Researcher: A tryptophan sits among methionines and isoleucines at this site on glutathione S-transferase APIC from Nicotiana tabacum. The target sequence is MAIKVHGSPMSTATMRVAACLIEKDLDFELVPVDMVSGEHKKHPYLSLNPFGQVPAFEDGDLKLFESRAITQYIAHVYADNGYQLILQDPKKMPIMSVWMEVEGQKFEPHASKLTWELGIKPIIGMTTDDDAVKESEVQLSKVLDIYETRLAESKYLGGDSFTLVDLHHIPNIYYLMSTKVKEVFDSRPRVSAWCADILARPAWVKGLEKLQK

The starting minibinder, 92 residues long, is GDEDDFEEDLAALLGDDEDIFEVIFQRIRLRHKLQKIIEKKDKSGADELMEEIEELQEKLEKLEKTSPNPRIVKALLKQLEEILKELKKFRQ

Predicted structure:
């Protein structure tokens, strides 16, 4: 039975779903979405993702969108496959959920803005918006100060083991480590070590290779 | 939810040039590989990376003749030359 991910190789959200599937030892088909033609903004694609974004996900008759919801589906439904990405203990699971919300609401908006302005624009010869970078770097730094404190108390952000919390951060951190913002992460020793650890996941490396094809 | 992904903005800029899309992704990966090679002092990996860059340069040189994005192709070629110079310094 084929799992399908409708997306694009450079999409941070598509990368997130791919890494999750590979951590779980699940095969999947990447179905390319032609974003240039606007395939994602019209039917039939809108029946898969009504916001016109990538990725979209199929598992048999089930259709999902929102990469962070997709990874949670994968981790719970395929819990017996591959690496255990969730904490099911009733006292640990809510803590994991808190830090997943922190990633999505506090980390992601600033990390994604910096990825575009510093990670992508220079590669294609576009001028970086210095004011946007300054604002996003300030906000990211505040988040990473909190992470530095958290990582003194917890081996990973969500708990004692690598989980979806950590996995959700990887795509933007991957892009940002090739930019000047690397120093913002590296100036915080526990954050720096945590970044190196999660970027070294074999599933992340394999996911990048699979998306490249 | 996934609206903060830069790829939609990038696709609008690149038009129908999917080959450039792939080259941009490969270029991003080259910079990360270079960082790891320097950190680990991996001379064998440096030689392999030089070969990858030369192959990508050949692909870009062909695309320069046909791509609707010649400014981007030239920017990528310049960046690949810079990475090669860093690798050659490392190999010395």
């Amino acid at each position: 039975m084929a799992i399908k991910v409708h997306g694009s190789p450079m999409s941070t959200a598509t990368m997130r779903v791919a890494a999750c599937l590979i951590e779980k030892d699940l095969d999947f088909e990447l179905v390319p979405v032609d974003m240039v033609s606007g395939e994602h903004k019209k039917h039939p694609y809108l029946s898969l993702n009504p916001f016109g974004q990538v990725p979209a996900f199929e598992d048999g008759d089930l259709k999902l969108f929102e990469s962070r919801a997709i990874t949670q589906y994968i981790a719970h439904v395929y819990a017996d496959n591959g690496y255990q990405l969730i904490l099911q203990d009733p006292k640990k699971m809510p803590i994991m959920s808190v830090w997943m919300e922190v990633e999505g609401q506090k980390f992601e908006p600033h990390a994604s803005k910096l990825t575009w302005e510093l990670g992508i624009k220079p590669i294609i010869g576009m001028t970086t918006d210095d004011d946007a970078v300054k604002e996003s770097e300030v906000q990211l730094s505040k988040v990473l100060d909190i992470y530095e404190t958290r990582l003194a108390e917890s081996k990973y952000l969500g708990g004692d083991s690598f989980t979806l919390v950590d996995l959700h951060h990887i795509p933007n951190i991957y892009y940002l480590m090739s930019t000047k913002v690397k120093e913002v992460f590296d100036s915080r020793p526990r954050v720096s070590a945590w970044c190196a650890d999660i970027l070294a996941r074999p599933a992340w490396v394999k996911g990048l290779e699979k998306l490249q094809k | 939810g996934d609206e903060d992904d830069f790829e939609e903005d990038l696709a609008a800029l690149l038009g129908d040039d999917e080959d450039i899309f792939e080259v941009i992704f490969q270029r991003i990966r080259l910079r990360h590989k270079l960082q790891k090679i320097i950190e680990k002092k991996d001379k064998s990996g440096a030689d392999e990376l030089m070969e990858e860059i030369e192959e990508l340069q050949e692909k870009l040189e062909k695309l320069e003749k046909t791509s609707p994005n010649p400014r981007i192709v030239k920017a990528l070629l310049k960046q690949l030359e810079e990475i090669l110079k860093e690798l050659k310094k490392f190999r010395q």

How is each replacement judged?

Modeller: Against the incumbent, the best design so far. All structures and outcomes are computed, with nothing measured in a lab.

Researcher: The first round pairs F21S and I28W in the binder's second helix. F21 rests on the target's M10, and I28 on its I123 and Y175. Is the pair predicted to be beneficial, detrimental or neutral?

Modeller: Severely detrimental, with no reliable binding arrangement predicted. Serine gives up a nonpolar ring, and tryptophan may be too bulky for the isoleucine's place. Either could be responsible.

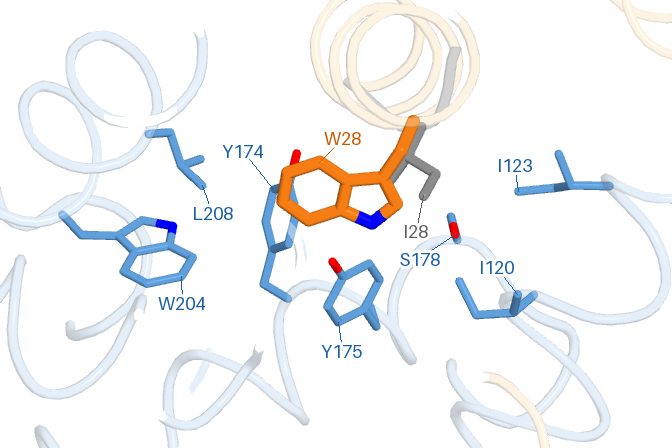
I28W overlaid on the earlier pose near target I123, Y174 and Y175, with the old side chain gray, the new one orange and target residues blue. Only one of the repeated predictions is pictured each time, with dashes for its possible hydrogen bonds; the text goes by what most predictions agree on, which may be fewer bonds.

Researcher: E8Y replaces a first-helix glutamate that forms a salt bridge with the target's K41. Is the variant expected to hold on as well?

Modeller: No, less well, and its placement becomes uncertain. Tyrosine has no negative charge to offer the lysine, which probably explains the loss.

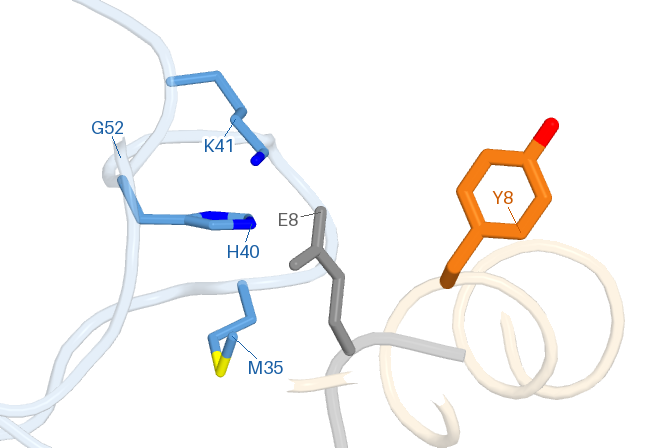
E8Y overlaid on the earlier pose, with target M35, H40 and K41.

Researcher: Next door, E7 hydrogen-bonds to the target's S8 and the backbone of S11, and lies against M10. Is E7R a stronger binder in the prediction?

Modeller: No, weaker. Arginine bonds to the M10 backbone and reaches M35, but both original hydrogen bonds go, as does the hold of binder D5 on S11. This loop seems to prefer an acceptor such as a carboxylate.

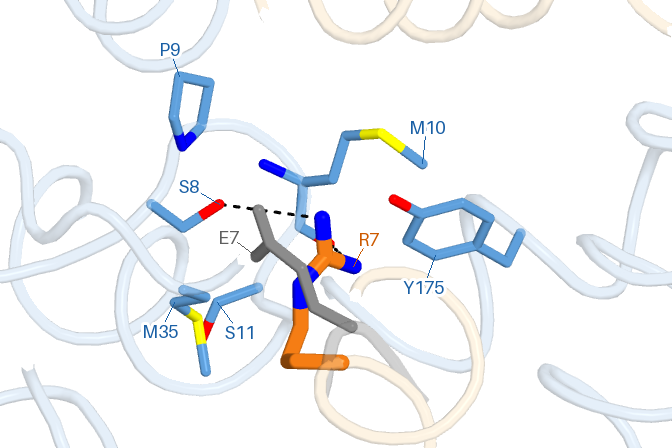
E7R beside target S8, M10, S11 and M35.

Researcher: The binder's F6, also in the first helix, nestles among target M10, T115, W116, I120 and Y175. What affinity change is expected for F6M?

Modeller: A decrease, and the binder has no dependable placement. Methionine is hydrophobic too, but a flexible chain probably fills this partly aromatic pocket less well than a flat ring.

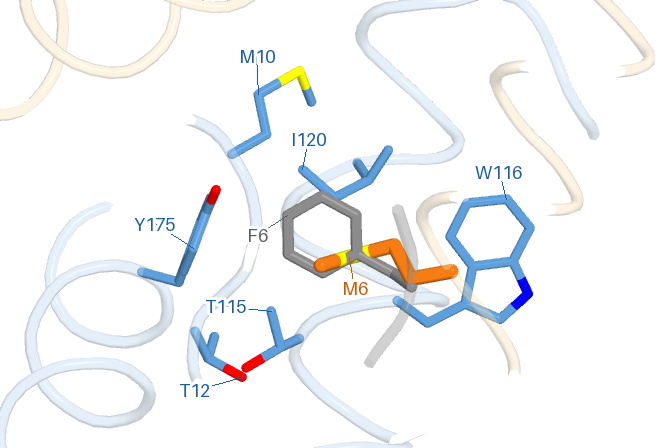
F6M with target M10, T115, W116, I120 and Y175.

Researcher: R31I changes a second-helix arginine that only grazes the target's S178. Better, worse or a tie in the prediction?

Modeller: A tie, so the starting design stays. Isoleucine settles against S178 and binder Q26 gains a hydrogen bond to Q212, while binder D5 loses its bonds to T12 and A13. The gains and losses may cancel.

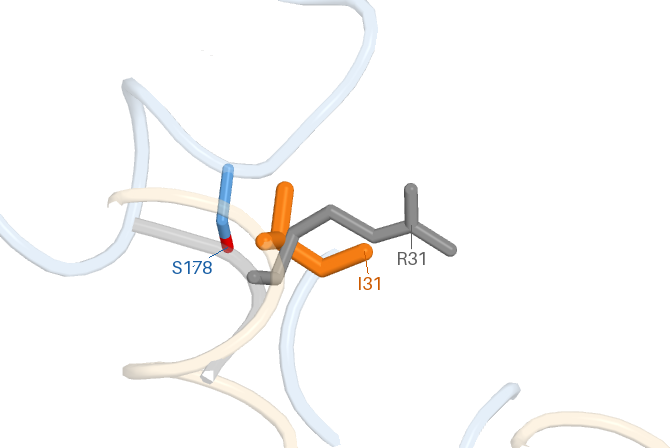
R31I next to target S178.

Researcher: The next round combines E18K and A75V. E18, in the second helix, sits near the like-charged target D34, and A75, in the fourth, brushes I123. Which label does the prediction give?

Modeller: Beneficial, and both enter the incumbent. K18 only skims the target's V36, while V75 rests against G125. Removing repulsion and adding nonpolar surface are both plausible reasons, and the credit can't be divided.

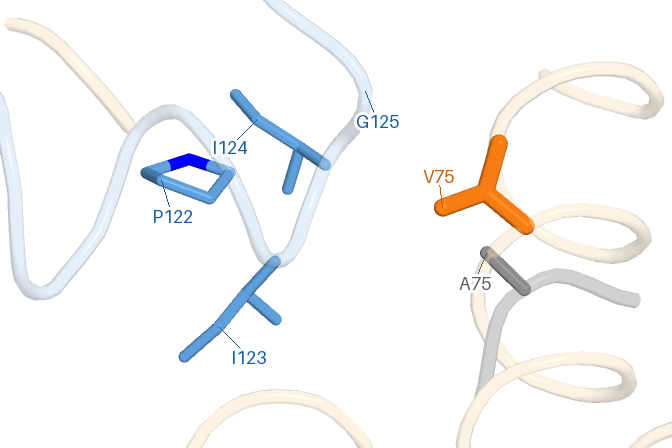
A75V beside target P122, I123, I124 and G125.

Researcher: In the second helix, the binder's I24 lies against target I123 and I124. Does the modelled I24L variant keep its grip?

Modeller: No, it holds less well. Leucine keeps those neighbours and adds M10, yet binder D5 loses bonds to S11 and T12. Perhaps isoleucine's branching close to the backbone gives a fit that seats the rest of the binder.

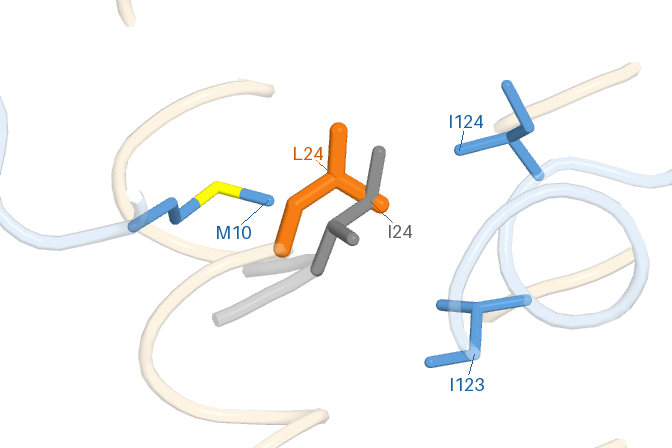
I24L among target M10, I123 and I124.

Researcher: Now I24P, at that same contact with I123 and I124, comes with D16Y, in a binder loop just within reach of the target's V36. Is stronger binding predicted?

Modeller: No, far weaker, and no convincing complex emerges. Proline lacks the backbone hydrogen that a helix uses, and cannot reproduce isoleucine's shape. It is the likelier cause, though the tyrosine may contribute.

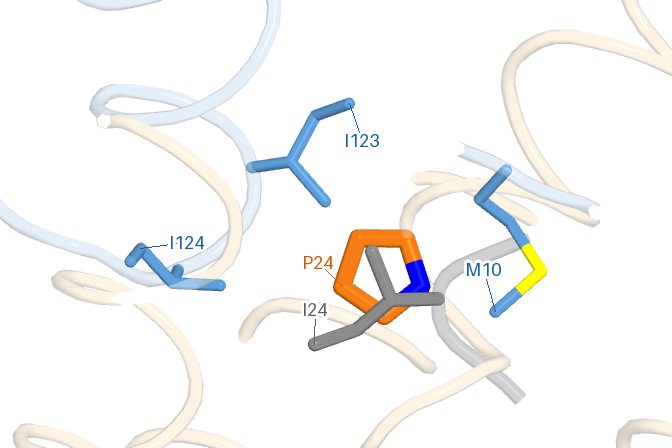
I24P with target M10, I123 and I124.

Researcher: L76A shortens a fourth-helix leucine that has only slight contact with target I123. What should happen to affinity?

Modeller: A predicted decrease. Alanine makes no lasting target contact, and binder D5 again lets go of S11. So small a direct contact hardly explains the result, and leucine may instead support the binder's own helix packing.

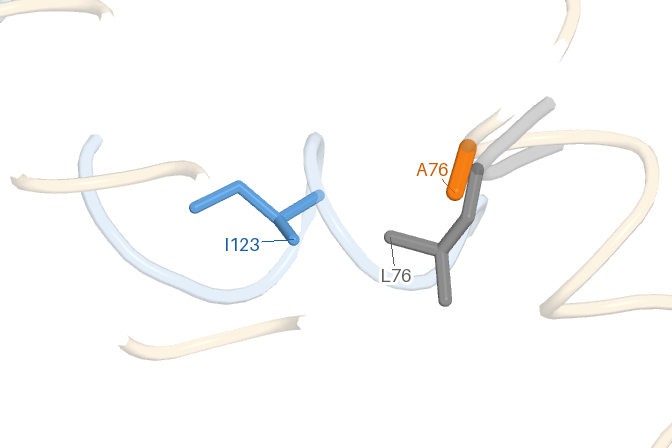
L76A near target I123.

Researcher: I24M puts methionine in place of the binder isoleucine that meets target I123 and I124. How would you tag the prediction?

Modeller: Much worse, with no trustworthy pose. Leucine and methionine both fall short on their own here, which suggests that the position needs isoleucine's shape as well as its hydrophobicity.

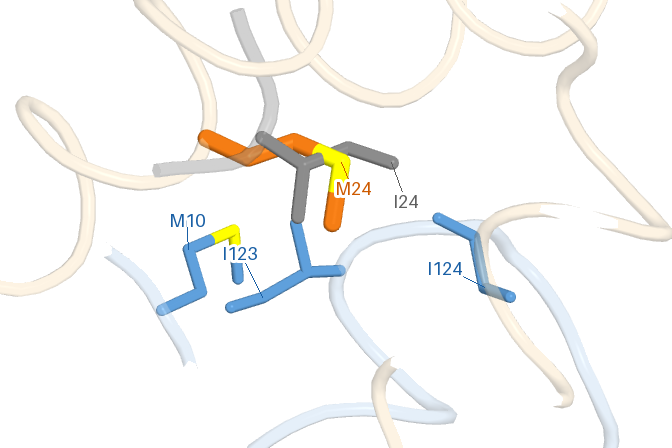
I24M with target M10, I123 and I124.

Researcher: D9K reverses the charge of a first-helix residue lying against the target's W116. Beneficial, detrimental or neutral, as computed?

Modeller: Beneficial, so K9 joins K18 and V75 in the incumbent. It still lies against W116, and binder D16 now leans on V36. Lysine's long hydrocarbon stem and positive tip probably suit an aromatic face better than a short acid does.

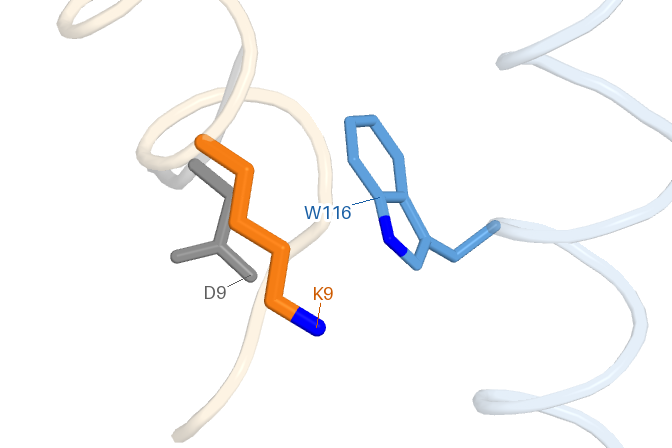
D9K against target W116.

Researcher: E7G comes together with D17E. Binder E7 bonds to target S8 and the S11 backbone and touches M10, while D17, in a loop, skims V36. Is the predicted hold as good as before?

Modeller: No, it is far poorer. G7 retains only a trace of contact with M10, E17 has no stable partner, and binder L10 slips off W116. Glycine removes the hydrogen-bonding side chain and may loosen the helix, although its effect isn't isolated.

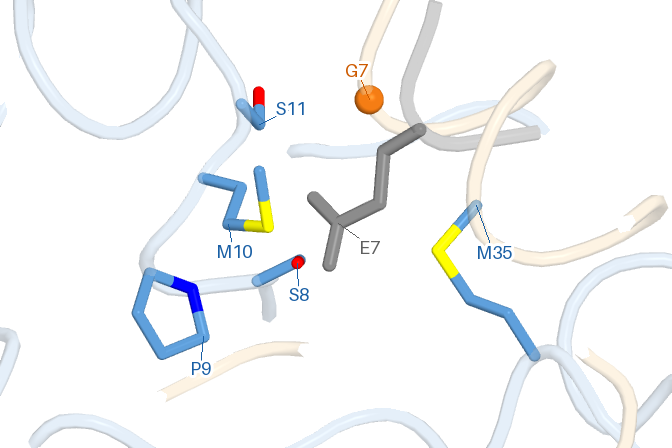
E7G beside target S8, M10 and S11.

Researcher: E7D shortens that same acid at S8 and S11. It accompanies F25T, at a second-helix ring that contacts target P9, M10, M15 and Q212. Is this expected to bind more strongly?

Modeller: No, more weakly. D7 preserves both hydrogen bonds, whereas T25 reaches only M10, and binder L10 leaves W116. That points toward the missing ring, though the shorter acid could also cost something.

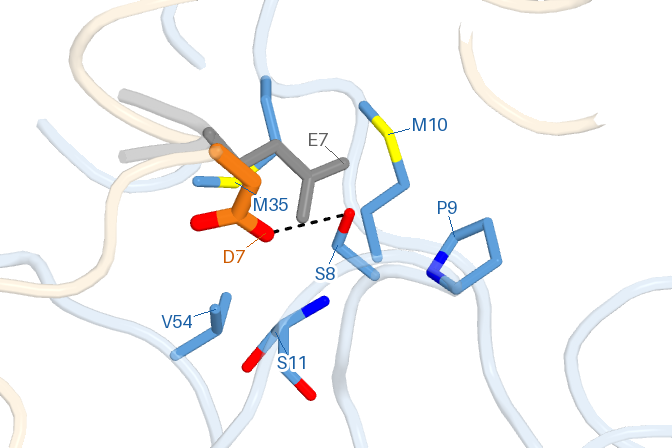
E7D near target S8, M10 and S11.

Researcher: L13I is paired with R29P. L13, in the first helix, touches target W116 and M126, and R29, in the second, lies against Q212 and hydrogen-bonds to it. What is the expected change in affinity?

Modeller: An increase, and both are carried forward. I13 trades W116 for I124 while keeping M126, and P29 touches Q212 without the bond. Binder L14 gains I124 and I28 gains M10, though F6 loses M10 and D5 loses S11. Better nonpolar packing may outweigh the lost bonds, but neither replacement can take sole credit, and the contacts don't explain why a helix tolerates this proline.

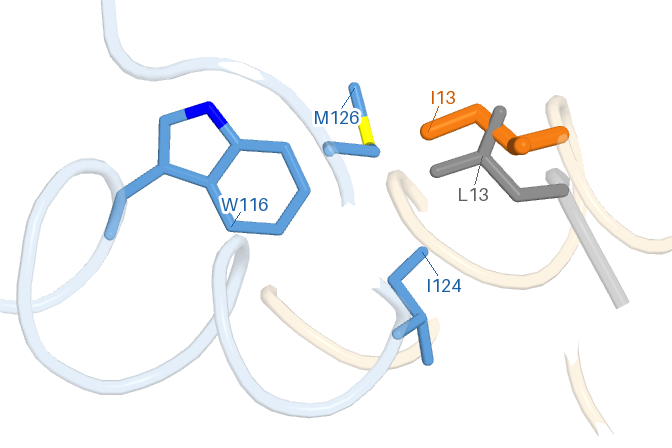
L13I among target W116, I124 and M126.

Researcher: G1E comes with L76F. The binder's terminal G1 lightly contacts target E66, R68 and E108, and L76 grazes I123. Which tag does the prediction earn?

Modeller: Worse, by a wide margin. F76 presses on I123, but E1 finds no steady partner, and binder D2 loses contact with E66 and its bond to the S67 backbone. Another acid near the target's glutamates may displace the tip, or the ring may crowd packing that suits leucine. The two can't be separated.

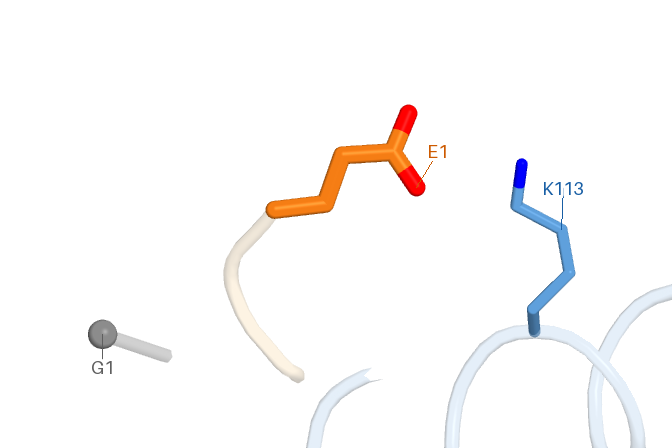
G1E near target K113, with the old binder laid onto the new pose.

Researcher: Which design comes out best overall?

Modeller: The one carrying D9K, L13I, E18K, R29P and A75V. It is predicted to bind far better than the start, with a confidently modelled interface in which K18 now forms a salt bridge with the target's D34. Its sequence is GDEDDFEEKLAAILGDDKDIFEVIFQRIPLRHKLQKIIEKKDKSGADELMEEIEELQEKLEKLEKTSPNPRIVKVLLKQLEEILKELKKFRQ

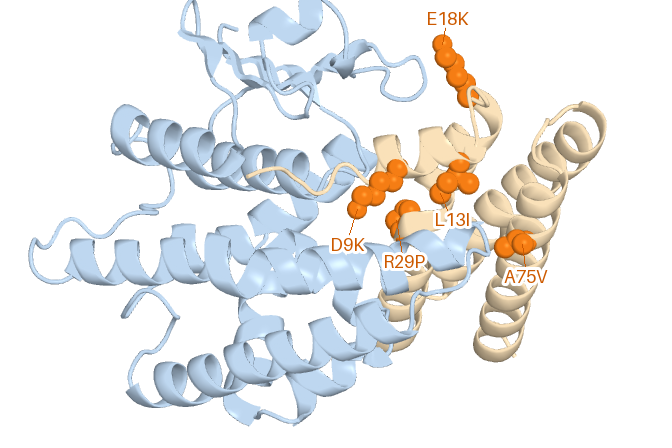
The final complex, with the target pale blue, the binder pale orange and side chains that differ from the start as orange spheres.

Researcher: So what does this target want from a binder?

Modeller: The predictions favor well-fitted nonpolar side chains over its M10, W116, I120, I123 and I124. That means phenylalanine at binder position 6 and isoleucine at 24, supported by L10, I13 and I28. They also lean toward keeping the rings at 21 and 25 and valine at 75, though those were only changed in pairs.

Around that patch, they favor an acid at binder 7 for the target's S8, glutamate at 8 for K41, lysine at 9 against W116, and probably lysine at 18 near D34. Binder D2 stays bonded to S67, while position 31 seems more forgiving.

They argue against swapping F6 or I24 for merely similar hydrophobic residues, removing the acids at 7 and 8, or shrinking L76, which matters more than its light target contact suggests.